# Mutations at the interface of a nanobody and an ArsR family regulator

The nanobody covers a set of strands and the neighbouring loops and helices on an ArsR family transcriptional regulator from Bacillales. This surface mixes acidic side chains with exposed tyrosines and small polar groups.

Target sequence: MDNDIKQAIGIFKALGEENRMKITKILVTENNLCCTEISRELESIAGSTLSHHLKILTECGILSTYKDGTYKYYQVDHELLKRFAPFVLE

Starting nanobody: EVQLVESGGGLVQPGGSLRLSCTASGMPVRNINVGWYRQAPGNQRELAATISSDGSLEYADSVKGRFTISRDKNTVYLQMNSLKPEDTAVYYCHLYVIRKYRPNREYWGQGTQVTVSS

Computed backbone of the complex, before any changes:
């Protein structure tokens, strides 16, 4: 299926970077975090590049985002990971 | 801002079926706690059905075998079969978000009326 393959390529490209893999694993463990909370959980702080990584992960569908008050929260899509990258859930 | 839009309520005869929908604009519902609560006149709001964030299901004893809760990315459903007059109530969609560093967050729909009457 061409659409599934295109989606998988986007997901693999997004997860093929060390910080984006770390961000994804953090959210598998502790869902519904905002940007500053994700930054707190990171092993090393990527400075201004965190928003760039979150955008990439969101655009490929790994993350979804919603706003509550002044904060923008992120969730990982567990079903998407189970389908395309199940090792991330371990 | 997260907004919940409920639909699917109405008047139905005993033994009939209805399907409630709750669409969450601005927030996916697949990975949070979601549910349907109901409130009959003169009673307290009570649980009808929930799906936990991990996918675990819970039903009130009074609806087991007749109601089925489900969800897709942005919508929570309640399929109600074999409806009885005692199922008459306002049904409320409920989202519950657990947070590590901030208080847990609840969202409630406005409610949709279900009336089971011959």

Nothing here is measured in a lab: the structures are predicted, and each effect is judged from the computed interface. Residues are numbered sequentially along each chain, not by an antibody scheme. All mutations are in the binder, and each design is compared with the template, the best design so far.

(1) R102F/R105H replaces two CDR3 arginines. R102 forms a salt bridge with target E37 and both packs against and hydrogen-bonds to target Y71, while R105 pairs with target D68. The design comes out far behind in the prediction. No reliable pose emerges; losing two positive charges beside acidic residues is a plausible cause.

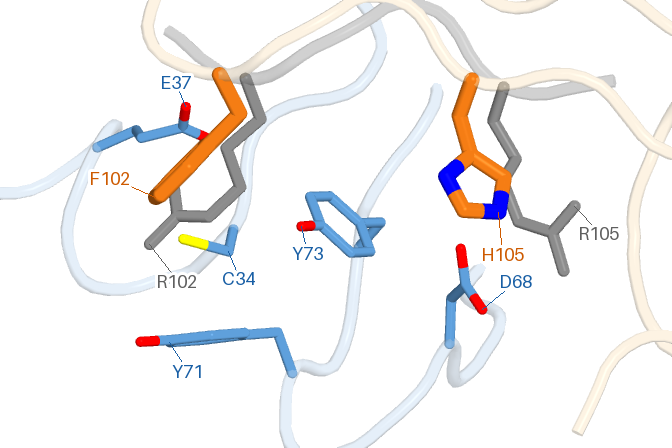
R102F/R105H near target E37, D68 and Y71, with old side chains in gray, new ones in orange and target residues in blue. These views use one predicted model apiece and draw its polar contacts as dashes; the description keeps to bonds found in a majority of the models.

(2) R99K alters a CDR3 arginine that hydrogen-bonds to target Y66, lies against Y73 and pairs with D68. The prediction is essentially unchanged, and the template stays. Lysine loses the hydrogen bond but keeps the salt bridge and the Y73 contact, which may be enough here.

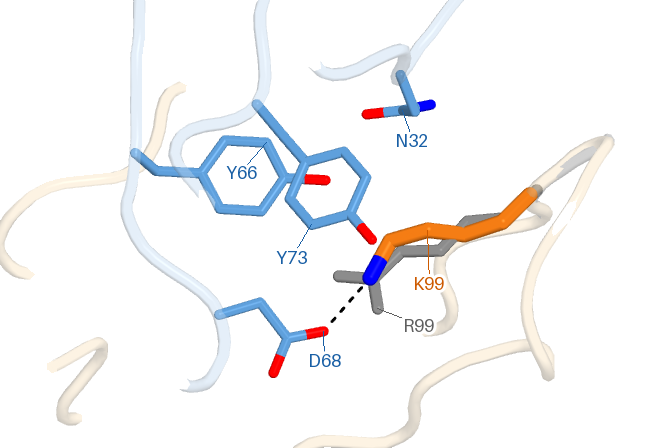
R99K with target N32, Y66, D68 and Y73.

(3) I98H changes a CDR3 residue that only grazes target N31 and N32. It finishes level with the template and is not kept. Histidine is similarly peripheral, brushing those residues and target E30, so there is probably little to gain or lose.

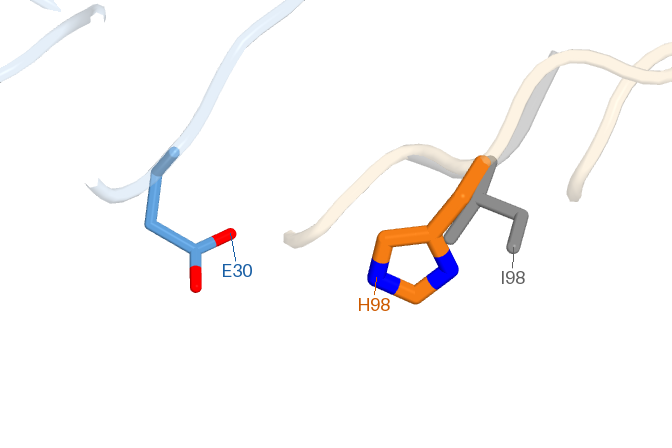
I98H beside target E30.

(4) Y101F/R105I removes the arginine paired with target D68, and the hydroxyl of a tyrosine that rests on target L33, E37 and R40 and hydrogen-bonds to E41. Expected affinity is about the same, and neither mutation is retained. F101 still covers L33 and E37, and I105 meets target Y66. Binder K100 loses its salt bridge to target E41 while binder R30 gains one to E79, so gains and losses may cancel.

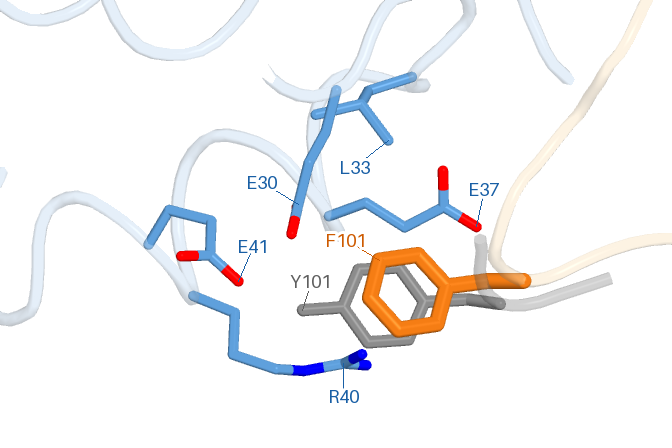
Y101F with target L33, E37, R40 and E41.

(5) R30N/R102I replaces the CDR1 arginine paired with target D77 and the CDR3 arginine that contacts target E37 and Y71. Together they are expected to reduce affinity. The binder cannot be placed with confidence; weaker charge complementarity is a likely reason, though either mutation could be responsible.

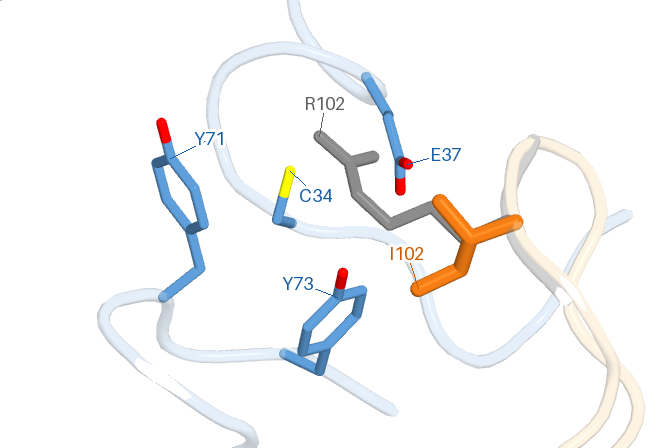
R102I with target E37, Y71 and Y73.

(6) R102I/Y107F combines the same substitution beside target E37 and Y71 with a change to a tyrosine that skims target Y66 and D68. The prediction puts it far behind, without a dependable pose. Loss of R102 is common to designs 1, 5 and 6, which suggests that it matters, although none isolates it.

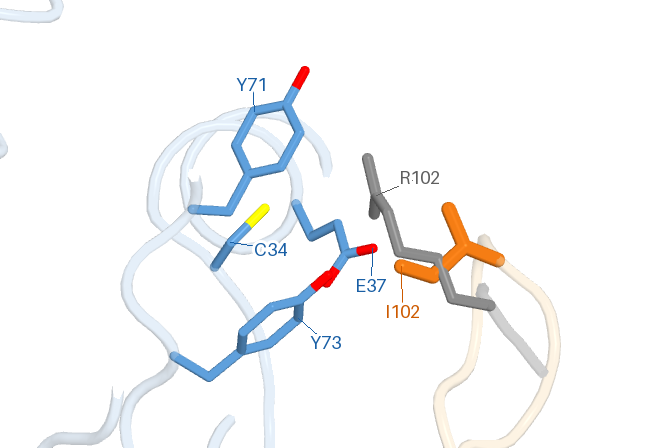
R102I amid target C34, E37, Y71 and Y73.

(7) Y101H exchanges the tyrosine lying across target L33, E37 and R40 for a smaller, more polar ring. This design comes out behind, and its modelled placement is uncertain. Since phenylalanine is tolerated in design 4, a large nonpolar ring probably matters more than the hydrogen bond to target E41.

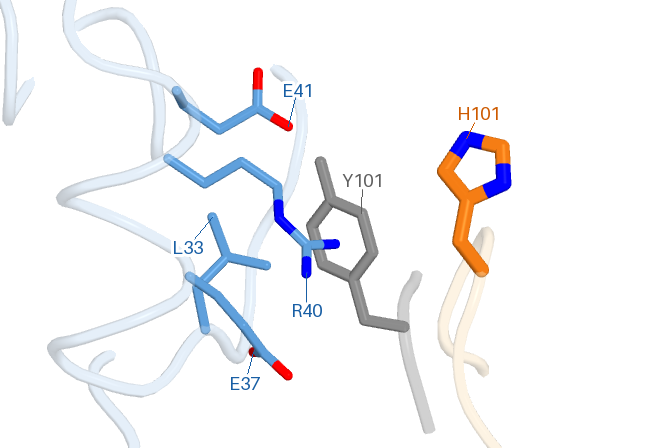
Y101H laid onto the earlier design's pose, with target L33, E37, R40 and E41.

(8) M27F/I32N/Y101K changes that tyrosine again, along with two CDR1 residues: M27, which rests on target Y66, and I32, in marginal contact with target N32 and Q75. Predicted affinity falls. There is no trustworthy pose to inspect; the result fits a preference for a nonpolar ring at position 101, but the other mutations may contribute.

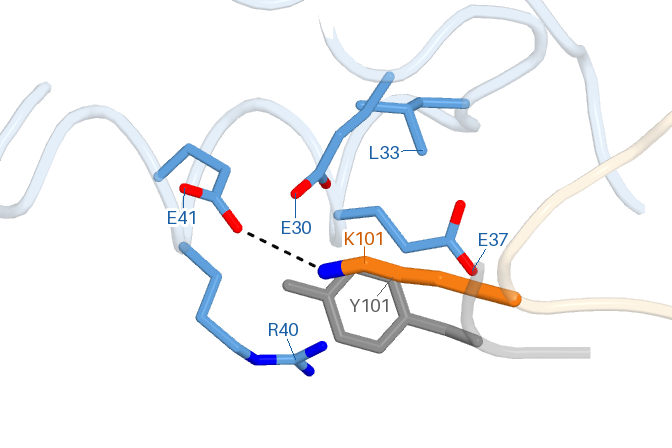
Y101K with target L33, E37, R40 and E41.

(9) V97A trims a CDR3 side chain that sits against target N32. The design comes out far ahead in the prediction and becomes the template. Alanine still touches N32, and CDR1 gains contacts: M27 with target Q75, R30 with target E79, and a backbone hydrogen bond between binder N31 and target N31. Binder E1 also no longer sits near the like-charged target D68. The smaller residue may let the loops settle more snugly.

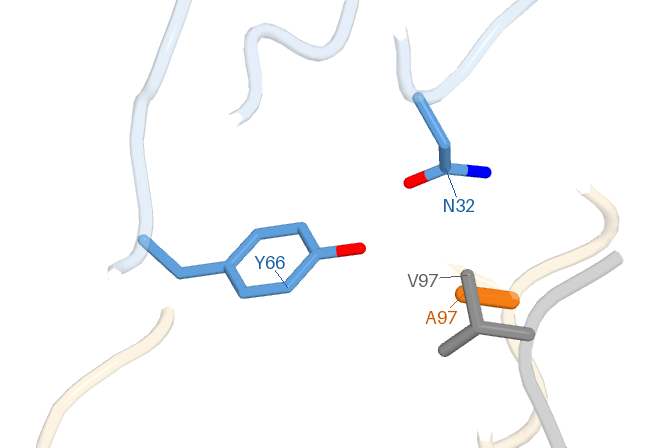
V97A with target N32 and Y66.

(10) P28V replaces the CDR1 proline that lies against target S64. A large reduction in affinity is expected. Valine gains packing and a backbone hydrogen bond with target Q75, but binder M27 and N31 lose their packing there, and N31 trades its hydrogen bond to target S64 for one to H78. In this template, proline may help hold the loop in shape.

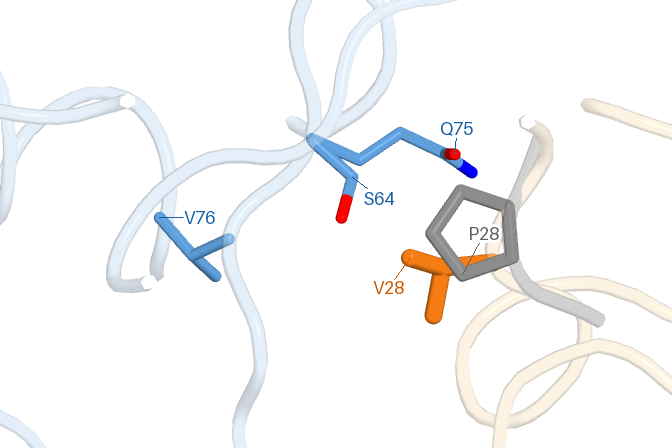
P28V with target S64, Q75 and V76, the old binder laid onto the new pose.

(11) N31P alters a CDR1 asparagine that hydrogen-bonds to target N31 and S64 and nestles against Q75, V76 and D77. It falls far behind the template in the prediction, with no credible pose. Proline lacks both the side-chain amide and the backbone NH, and probably disrupts this network.

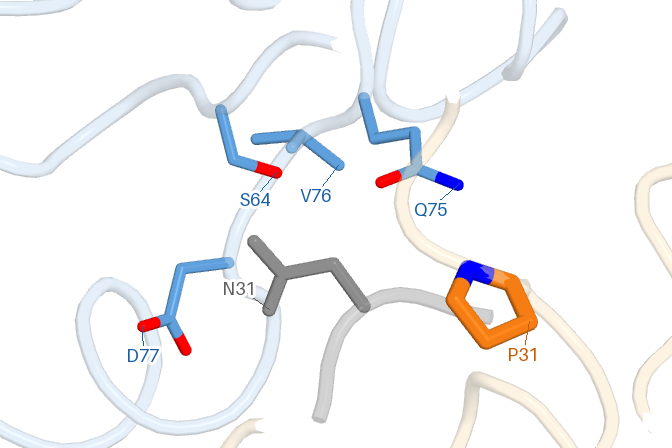
N31P laid onto the earlier design's pose, with target S64, Q75, V76 and D77.

(12) P28V/D54L/I98V spans all three CDRs: P28 touches target S64, D54 touches target H78, and I98 makes a backbone hydrogen bond with target N32. The combination is expected to reduce affinity. Each new residue keeps its predecessor's contact, but binder M27, N31 and A97 lose packing against target Q75, V76 and N32, respectively. The cost may therefore be indirect.

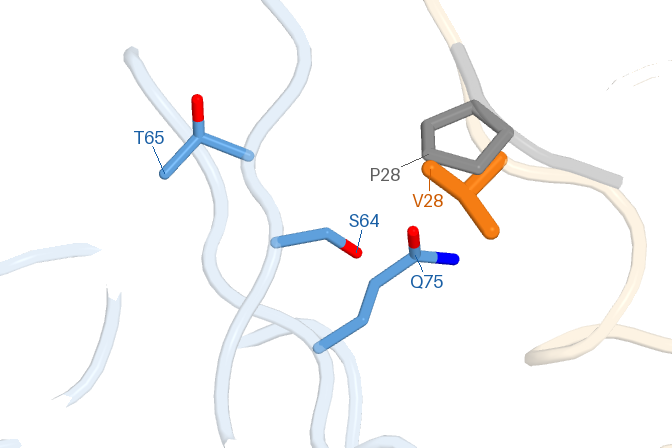
P28V with target S64, T65 and Q75.

(13) P28V/D54L repeats the mutations facing target S64 and H78 while leaving I98 in place. It comes out far behind in the prediction. Both contacts persist, and the loss of binder M27 packing against target Q75 hardly explains so large a drop. Comparison with design 12 suggests that I98V softens the penalty.

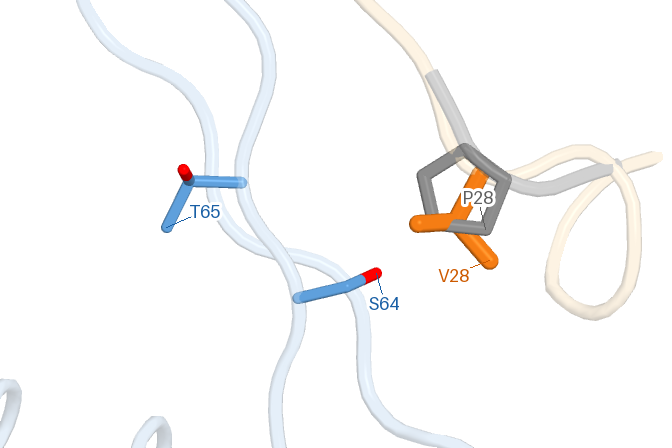
P28V beside target S64 and T65.

(14) P28V/I32T/I98V changes the residues contacting target S64 and N32, plus I32, which scarcely reaches target Q75. This set is expected to enhance affinity, and all three mutations enter the template. V28 and V98 preserve the earlier contacts, T32 hydrogen-bonds to Q75, and binder R99 gains packing against target D68, although binder M27 leaves Q75. The threonine hydroxyl suits the glutamine amide and may help offset P28V, but I32T is not tested alone.

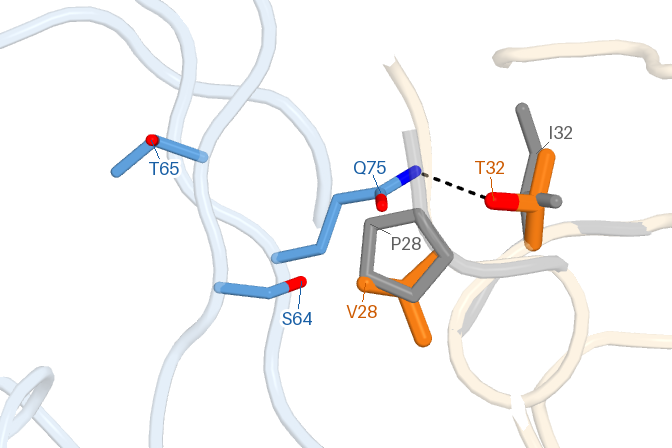
P28V and I32T with target S64, T65 and Q75.

(15) R30Y/R102Y/Y107H replaces the arginine now paired with target D77 and E79, the arginine at target E37 and Y71, and a tyrosine at the fringe of target Y66, K67 and D68. Predicted affinity drops sharply. Y30 hydrogen-bonds to E79, Y102 lies against E37 and Y71, and H107 hydrogen-bonds to D68. The pose shifts, CDR1 loses contacts with target S64 and Q75, and binder E1 again approaches D68. These neutral contacts appear to be poor substitutes for the salt bridges.

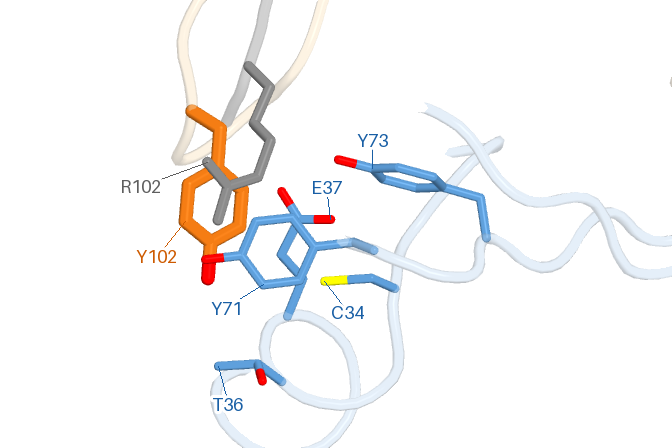
R102Y with target T36, E37, Y71 and Y73.

(16) V34S/D54L changes a CDR1 valine with no persistent target contact and the CDR2 aspartate against target H78. The design comes out ahead in the prediction and becomes the template. S34 also makes no lasting contact, and L54 stays on H78. Leucine may offer the histidine ring a better nonpolar surface, but the contacts neither explain the gain nor assign it to one mutation.

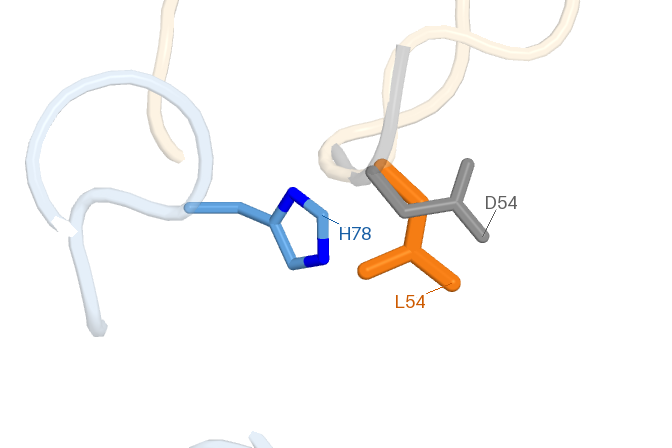
D54L beside target H78.

(17) R30N, now made alone, removes the arginine bridging target D77 and E79. It is expected to reduce affinity, so the template stands. Asparagine only brushes D77, and binder N31 loses its backbone hydrogen bond with target N31 and its packing against V76. The long, charged side chain probably steadies the neighbouring loop as well as pairing with the acids.

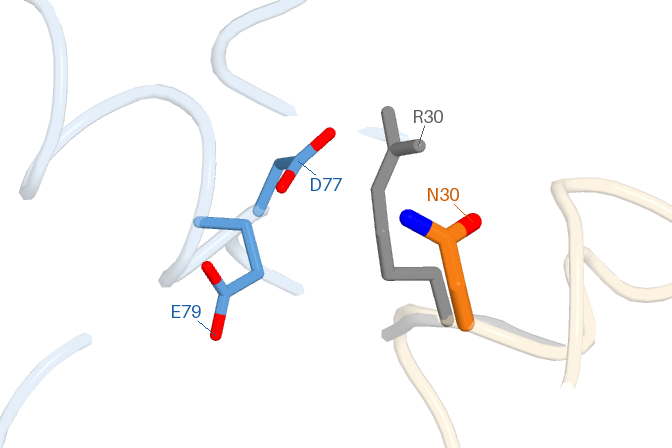
R30N with target D77 and E79.

The best design overall is design 16, which carries P28V/I32T/V34S/D54L/V97A/I98V. It comes out far ahead of the starting nanobody in the prediction, with a confidently modelled interface.

Final nanobody: EVQLVESGGGLVQPGGSLRLSCTASGMVVRNTNSGWYRQAPGNQRELAATISSLGSLEYADSVKGRFTISRDKNTVYLQMNSLKPEDTAVYYCHLYAVRKYRPNREYWGQGTQVTVSS

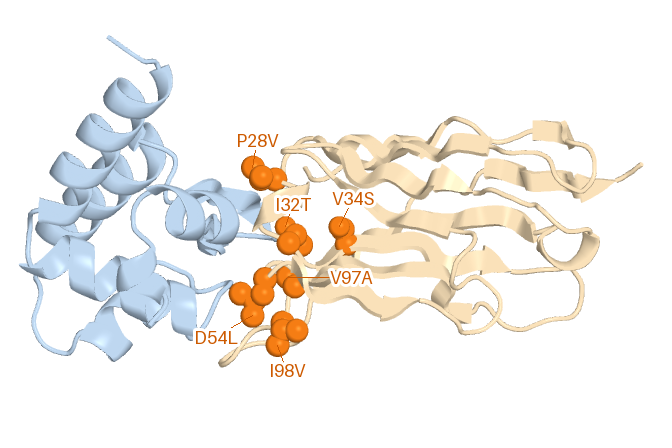
The final complex, with the target in pale blue, the binder in pale orange and side chains that differ from the start as orange spheres.

Against this target, the predictions favor positive side chains facing the acidic surface. Binder R30, paired with target D77 and E79, has the most direct support. In CDR3, R99 and R105 meet target D68 and K100 meets E41, though lysine serves at 99 and isoleucine is tolerated at 105 alongside Y101F. R102 ends up packed against and hydrogen-bonded to target Y71 and Y73, and every design that replaces it falls behind.

Among the uncharged positions, the predictions favor a small residue at 97 against target N32, tyrosine or phenylalanine at 101 over target L33 and E37, and asparagine at 31 beside target S64 and Q75. Threonine at 32, valine at 98, and serine at 34 with leucine at 54 are supported only in combination. The changes to avoid are neutral replacements for R30 or R102, histidine or lysine at 101, proline at 31, and P28V without the accompanying I32T/I98V.